Redesigning a minibinder against a DUF1934 protein

Our target is a DUF1934 domain-containing protein from Bacillales: MSEESIPVHVSMQTQVEQAGEQKRIAVSGYGEVVQKTESTYVTFTEELEDIGDVKTIIKIQSGGLTVLRNGAVSMRQVYTKGEETEGSYETPYAKFQTLAKTEDVKVQWYENSDLLGKLTFVYDLELQGQLAGHYEVEIKIKEEKQ

Our starting minibinder has 89 residues: MTEKQKEVLEKAKKTVEKKFSDPEKLKPLDSEKLQIQEGKGPKGEPQYAFFAMYKLELILYVADEDENGNITVKMFENVDFGTLKEIKN

Backbone model:
Amino acid sequence: MSEESIPVHVSMQTQVEQAGEQKRIAVSGYGEVVQKTESTYVTFTEELEDIGDVKTIIKIQSGGLTVLRNGAVSMRQVYTKGEETEGSYETPYAKFQTLAKTEDVKVQWYENSDLLGKLTFVYDLELQGQLAGHYEVEIKIKEEKQ
Amino acid sequence: MTEKQKEVLEKAKKTVEKKFSDPEKLKPLDSEKLQIQEGKGPKGEPQYAFFAMYKLELILYVADEDENGNITVKMFENVDFGTLKEIKN
Repeated sequence: MSEESIPVHVSMQTQVEQAGEQKRIAVSGYGEVVQKTESTYVTFTEELEDIGDVKTIIKIQSGGLTVLRNGAVSMRQVYTKGEETEGSYETPYAKFQTLAKTEDVKVQWYENSDLLGKLTFVYDLELQGQLAGHYEVEIKIKEEKQ
Repeated sequence: MTEKQKEVLEKAKKTVEKKFSDPEKLKPLDSEKLQIQEGKGPKGEPQYAFFAMYKLELILYVADEDENGNITVKMFENVDFGTLKEIKN
């Protein structure tokens, strides 16, 4: 088990589909990976020019992922393959409930590569009972070497 | 929705309609599934918050009611990216 952090660059690509429309969201940032006994944590800070920093923590464990995002909006969402899981979305004005209906979660770690890992998860998201979209997320984790 | 919430929603729709060139963006505010959360603004005034989605455009509306019953509305985009970006004229 590792108690040391590995500096990384994280890129996250999200495809969202709803009502015949599609959009792609791409964010990236520097952070670290920490491997523990039953879980792995990936953290990074997103670089958003007009909006300020968003810090993301991804807890990876057998059975799924937990994503926490902290910035002007705070969110916490669990993604478990084949399950519907509740989450939250908190703004300075109100806290909203989310429901993630997760189709798939894949976690891949690589050896002998600057690409340390790749996370993919696919889900439908509801925000306060309204369908917000179908999400396909890919996260690439690259080791930041000297 | 309560009758007060419906009144606030109608005033909010009138307040923001001038800010959209596409009136279709107002139609999600007619949804029976719309949920309004009540709170307090910075001066302790009644505050009403609600989300509405037009296709992939998720907008957070925040309506403050003053002591005379007048409504002011702030709108925020990019909420689904973990941020709040106020939409200004």

The site is built mostly from strands. The target offers a nonpolar patch around Tyr89, Tyr93, Phe96 and Leu127, along with charged side chains at Glu21, Lys23 and Arg69, and the binder meets them with its own strands and loops. Every structure and binding effect here is inferred by computation, not observed. Each candidate is built on and compared with the best design so far, which we call the template.

We begin with p.Met53Ile, and the modelled interface improves. On the binder's second strand, methionine rests against target Ala132, while isoleucine reaches Gln130 as well. Its branched side chain suits a strand, which may help seat this segment. The swap enters the template.

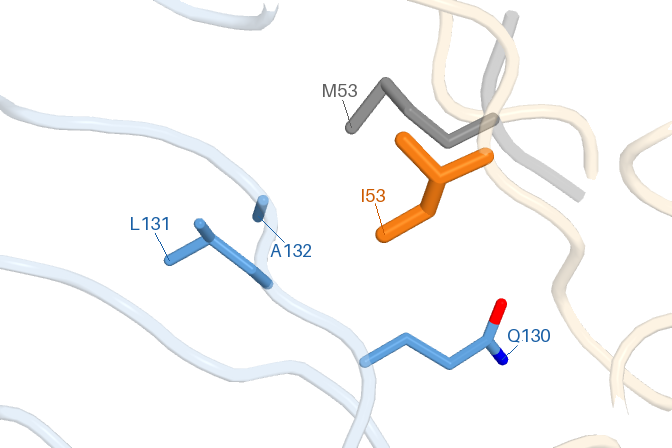
The p.Met53Ile swap beside target Gln130, Leu131 and Ala132, with the old side chain gray, the new one orange and target residues blue. Only one of the repeated predictions is pictured each time, with dashes for its possible hydrogen bonds; a bond that most other predictions lack is treated as absent in the text.

With p.Lys33Asn, predicted affinity is about the same. This loop lysine only grazes target Gln128, Gly129 and Gln130, and asparagine just brushes Gln128, so little seems to be at stake. We keep the lysine.

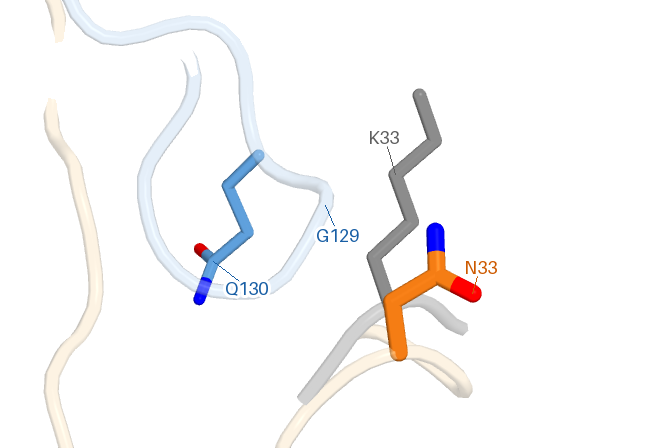
The p.Lys33Asn swap near target Gly129 and Gln130.

The pair p.Val16Leu + p.Lys18Glu is predicted to be harmless, though no improvement. Both positions lie in the binder's first helix and make no lasting contact with the target before or after. Neither swap is kept.

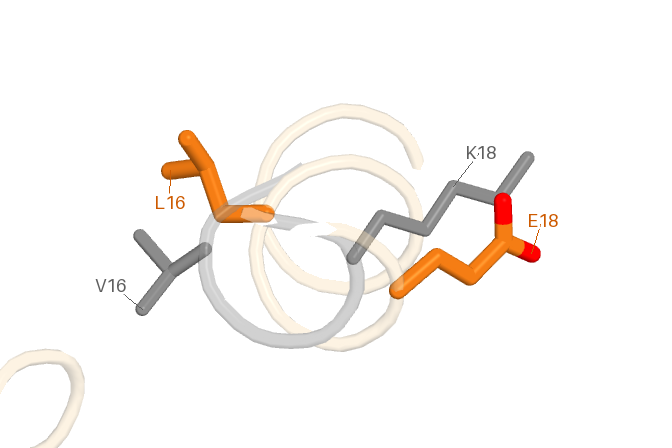
The p.Val16Leu + p.Lys18Glu swaps, with no target residue near enough to draw.

Next comes p.Val62Tyr, which the calculation disfavors. Either side chain meets target Tyr93 from the third strand, but elsewhere binder Phe81 loses target Tyr135. The larger ring may shift the fit, although the contacts give no clear explanation. Valine stays.

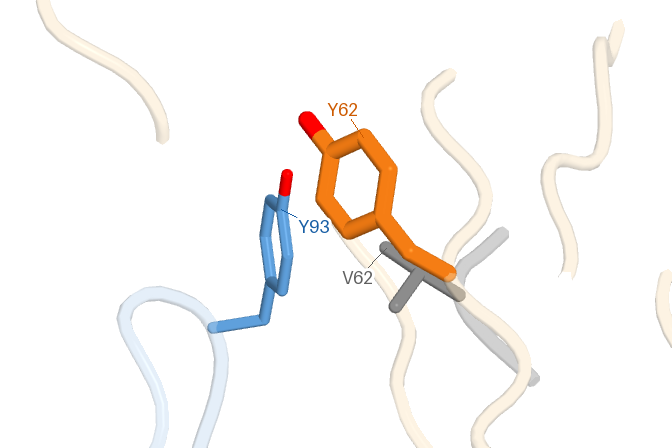
The p.Val62Tyr swap beside target Tyr93.

The candidate p.Leu56Asn + p.Gly82Trp is expected to be a weaker binder. The loop leucine lies across target Val16 to Gln18 and Glu21 to Lys23, whereas asparagine meets only Ala19 and Glu21. In another loop, tryptophan reaches target Arg69 and Met75, but glycine's backbone hydrogen bond to target Ala72 disappears. Either loss could matter, and we drop both swaps.

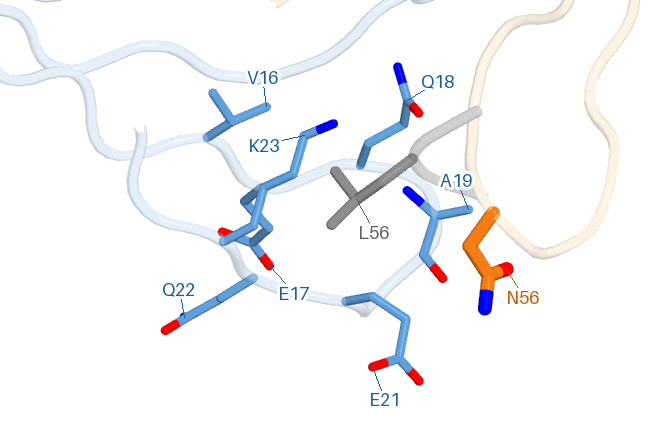
The p.Leu56Asn swap with target Val16 to Ala19 and Glu21 to Lys23.

With p.Lys55Asp, predicted affinity decreases sharply. The loop lysine rests against target Glu21 and forms a salt bridge with it, while aspartate puts a negative charge near that glutamate. Turning attraction into repulsion is the likely cause, and a new bridge from binder Glu57 to target Lys23 does not compensate. The template stands.

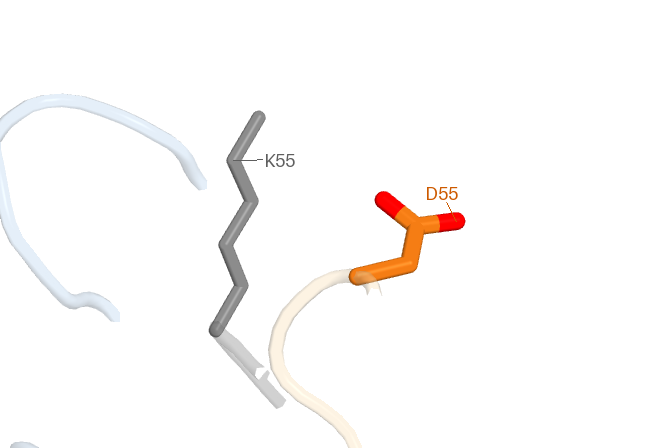
The p.Lys55Asp swap, with the old binder overlaid on the new pose and no target residue near enough to draw.

The combination p.Gln47Phe + p.Asp80Gln is predicted to be harmful. Phenylalanine on the second strand settles against target Tyr93, which glutamine hardly reaches. At loop position 80, removing the charge ends a repulsion with target Glu46 but also a salt bridge to Arg69, leaving only glancing contacts. That may be a poor trade, though we cannot separate the swaps. Both are discarded.

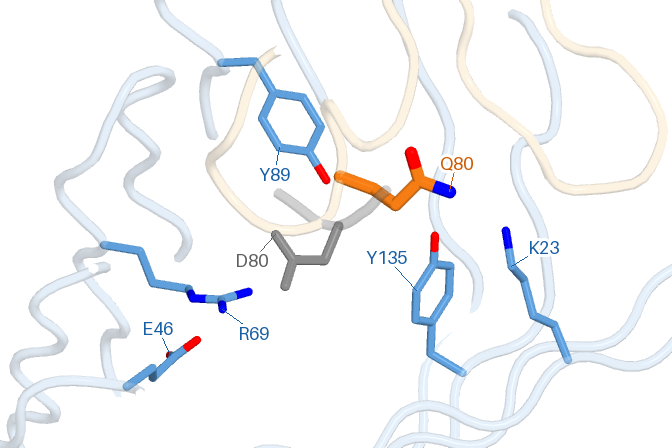
The p.Asp80Gln swap among target Lys23, Glu46, Arg69, Tyr89 and Tyr135.

Now take p.Asp80Leu + p.Phe81Glu: predicted affinity increases. Leucine gives up the same charged contacts but lies against target Tyr89 and Leu127. Position 81 leaves target Met75, Tyr89, Leu125 and Tyr135; its glutamate instead forms a salt bridge with Lys23, touches Ile25 and hydrogen-bonds to Arg69 through its backbone. Reversing the order of acidic and nonpolar residues seems to match this loop better to the surface. We carry both swaps forward.

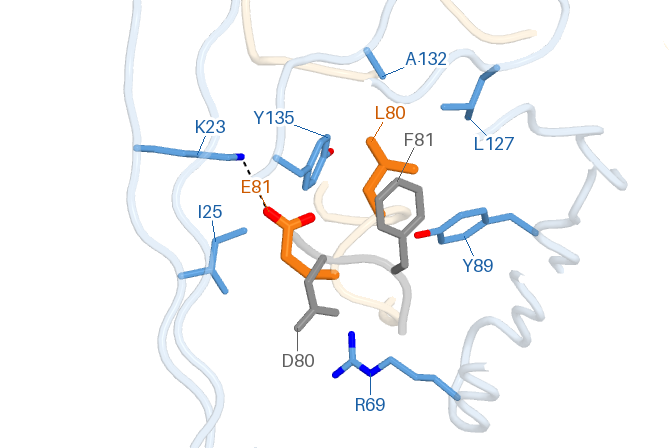
The p.Asp80Leu + p.Phe81Glu swaps amid target residues including Lys23, Ile25, Arg69, Tyr89 and Leu127.

In the same loop, p.Val79Ser makes the modelled interface deteriorate. Valine sits against target Val73; serine loses that contact and gains a backbone hydrogen bond to target Tyr89. The nonpolar contact appears to be worth more, so we retain valine.

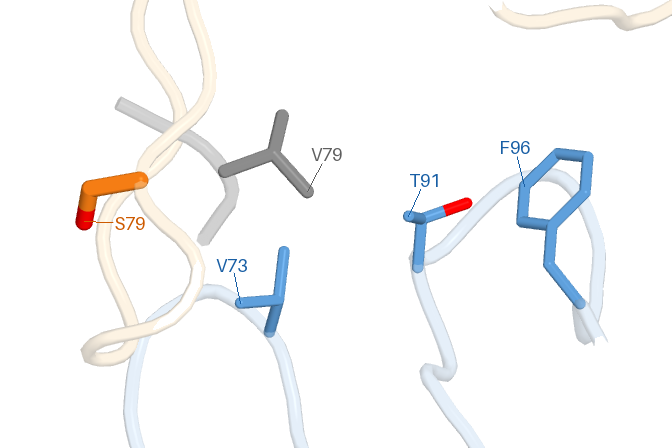
The p.Val79Ser swap near target Val73, Thr91 and Phe96.

The calculation is indifferent to p.Phe51Ile + p.Lys74Arg. On the second strand, isoleucine preserves contact with target Phe96, Leu127 and Gln128, and a backbone hydrogen bond replaces packing against Gln130. Arginine reaches from the fourth strand to hydrogen-bond with target Tyr93. Losses elsewhere, including binder Leu80 leaving target Leu127, may offset this. The template is unchanged.

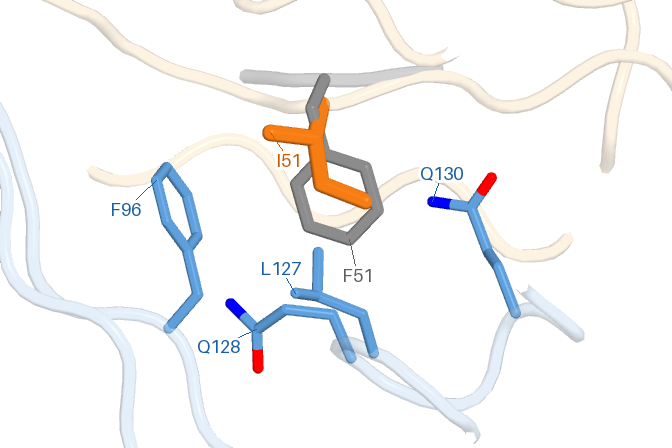
The p.Phe51Ile swap facing target Phe96, Leu127, Gln128 and Gln130.

For p.Gln37Val + p.Leu58Phe, predicted affinity holds steady. On the first strand, valine keeps target Ala94 and adds Phe96, but forfeits glutamine's hydrogen bond to the Lys95 backbone. On the third, phenylalanine contacts target Leu127 and Ala132, where leucine only skims Leu127. The added packing brings no net gain, and the pair is set aside.

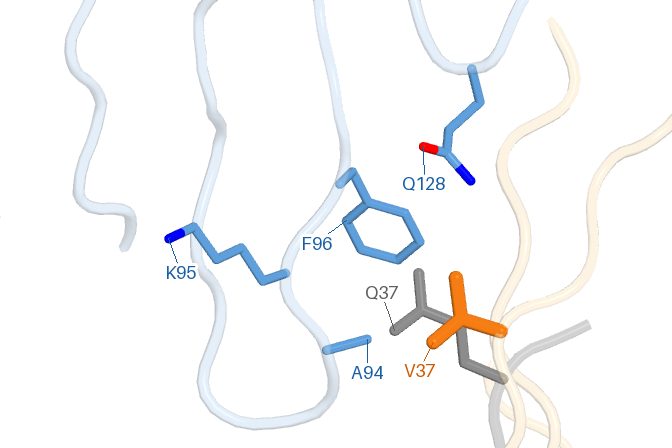
The p.Gln37Val swap beside target Ala94, Lys95, Phe96 and Gln128.

Trying p.Phe51Ile + p.Leu60Met leaves the modelled interface about as good as before. Isoleucine again makes its backbone hydrogen bond to target Gln130. Methionine on the third strand keeps leucine's contacts with target Thr91 and Phe96 and adds Tyr93. These nonpolar replacements seem to do much the same job, and we keep the template.

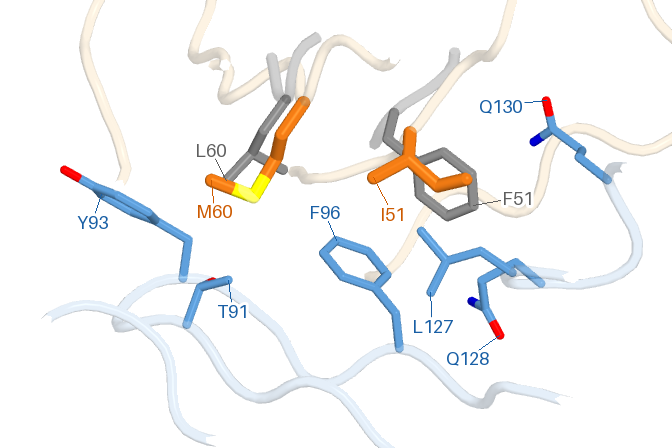
The p.Phe51Ile + p.Leu60Met swaps with target Thr91, Tyr93, Phe96, Leu127, Gln128 and Gln130.

The candidate p.Lys33Phe + p.Phe51Arg is expected to bind about as well as the template. Phenylalanine trades lysine's hydrogen bond to the target Gly129 backbone for contact with Gln130. Arginine loses target Leu127, but hydrogen-bonds to Gln128 and still touches Phe96, perhaps through its long hydrocarbon stem. Elsewhere, binder Lys55 loses its salt bridge. Gains and losses may cancel, and neither swap is adopted.

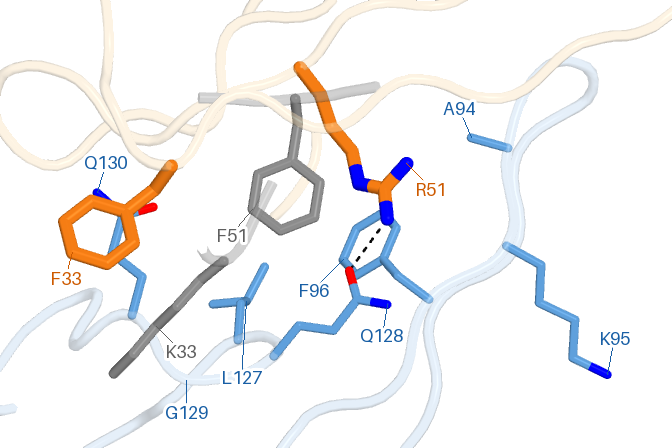
The p.Lys33Phe + p.Phe51Arg swaps near target Ala94 to Phe96 and Leu127 to Gln130.

The pairing p.Gln37Val + p.Phe51Ile is favored by the calculation. Valine again exchanges the hydrogen bond to target Lys95 for contact with Phe96, while isoleucine holds Phe96 and Leu127 and bonds through its backbone to Gln130. Each swap has appeared with other partners without benefit, so these branched residues on the first and second strands may fit best together. Both join the template.

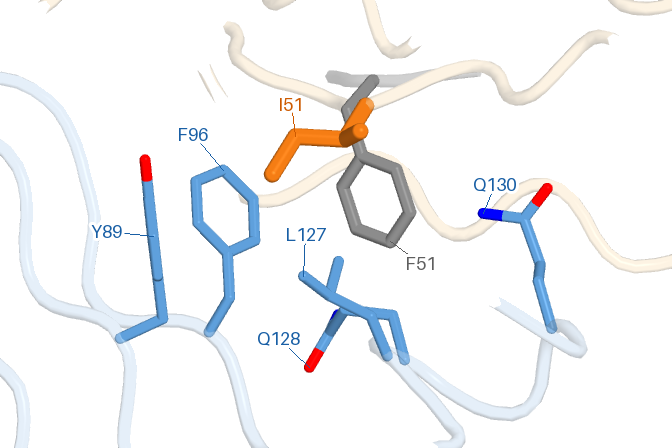
The p.Phe51Ile swap among target Tyr89, Phe96, Leu127, Gln128 and Gln130.

With p.Val37Gln + p.Val79Asn, the modelled interface deteriorates. Glutamine recovers its hydrogen bond to target Lys95 while keeping Ala94 and Phe96. Asparagine, however, loses the packing and backbone hydrogen bond that binder Val79 now makes with target Tyr89, and binder Glu81 loses its salt bridge. The serine result points toward position 79, but the reversal at 37 may contribute. Both valines stay.

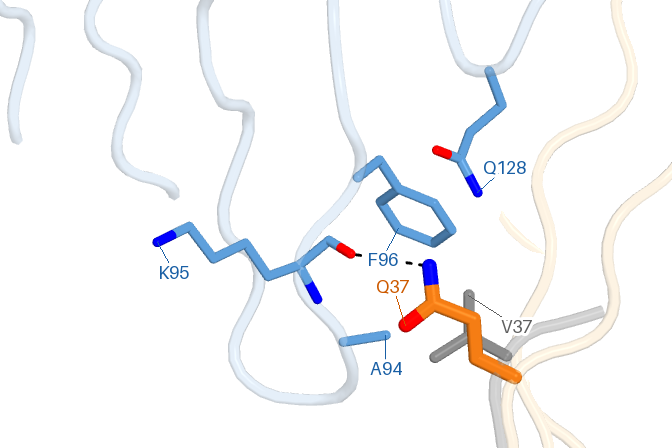
The p.Val37Gln swap beside target Ala94, Lys95, Phe96 and Gln128.

The swap p.Glu81Gln is predicted to be harmful. Glutamine still touches target Ile25, but the salt bridge to Lys23 and the backbone hydrogen bond to Arg69 are gone. Since the side chains are similar in size, the charge probably makes the difference. We keep glutamate.

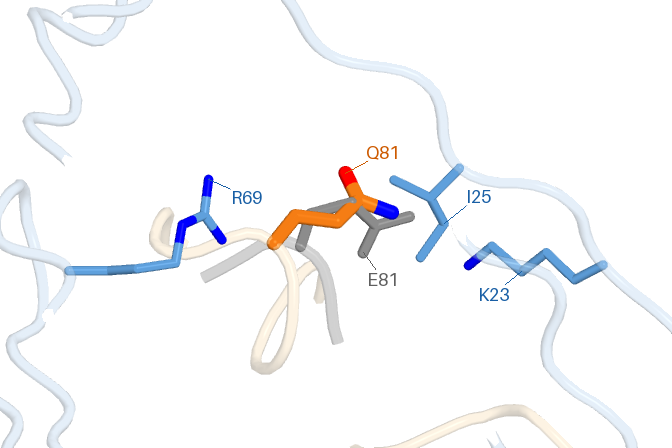
The p.Glu81Gln swap near target Lys23, Ile25 and Arg69.

The candidate p.Leu56Asp + p.Leu60Ile is expected to be a much weaker binder. Aspartate only brushes target Gln18, Ala19 and Lys23, where leucine covers a broad surface. Isoleucine at 60 keeps target Phe96 but loses Thr91. Lost packing at 56, with an acid introduced near target Glu21, is a plausible cause, though neither swap is tested alone. We take neither.

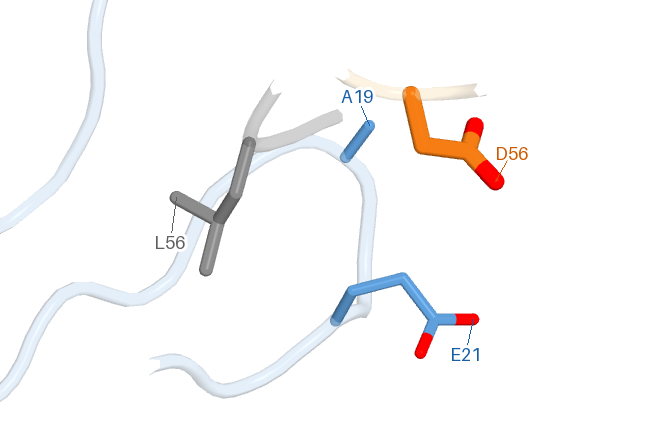
The p.Leu56Asp swap near target Ala19 and Glu21, with the old binder overlaid on the new pose.

The best design overall therefore carries p.Gln37Val + p.Phe51Ile + p.Met53Ile + p.Asp80Leu + p.Phe81Glu. It is expected to be a far stronger binder than the starting design, and its interface is modelled with confidence.

Its sequence is: MTEKQKEVLEKAKKTVEKKFSDPEKLKPLDSEKLQIVEGKGPKGEPQYAFIAIYKLELILYVADEDENGNITVKMFENVLEGTLKEIKN

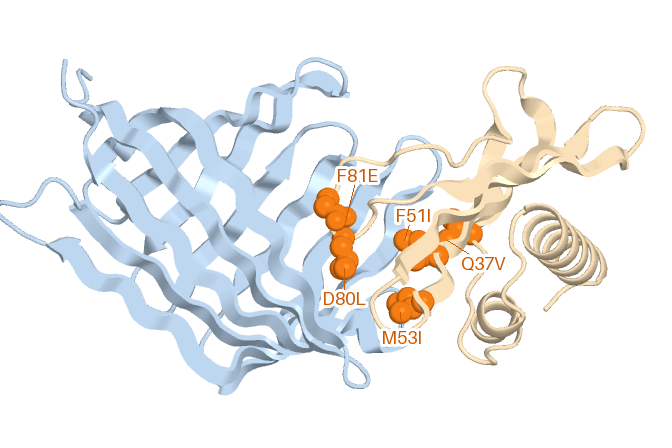
The whole final complex, with the target pale blue, the binder pale orange and side chains that differ from the start as orange spheres.

So what does this target want from a binder? Along the strands, the predictions favor branched nonpolar side chains: binder Val37, Ile51 and Ile53 against target Ala94, Phe96, Leu127 and Ala132. Binder Leu60, Val62 and Phe76 extend that cover over target Thr91 and Tyr93. Extra bulk is no sure gain, since tyrosine at binder position 62 is disfavored and the candidate with phenylalanine at 58 only breaks even.

In the loops, the predictions favor complementary charges next to nonpolar residues. Binder Lys55 pairs with target Glu21, while binder Leu56 lies across the neighboring target strands. Binder Glu81 pairs with target Lys23, while binder Val79 and Leu80 meet target Tyr89 and Tyr135. The calculations argue against an acid at binder position 55, removing the charge at 81, or a small polar residue at 79. They also disfavor polar replacements for binder Leu56, though that evidence comes only from paired swaps.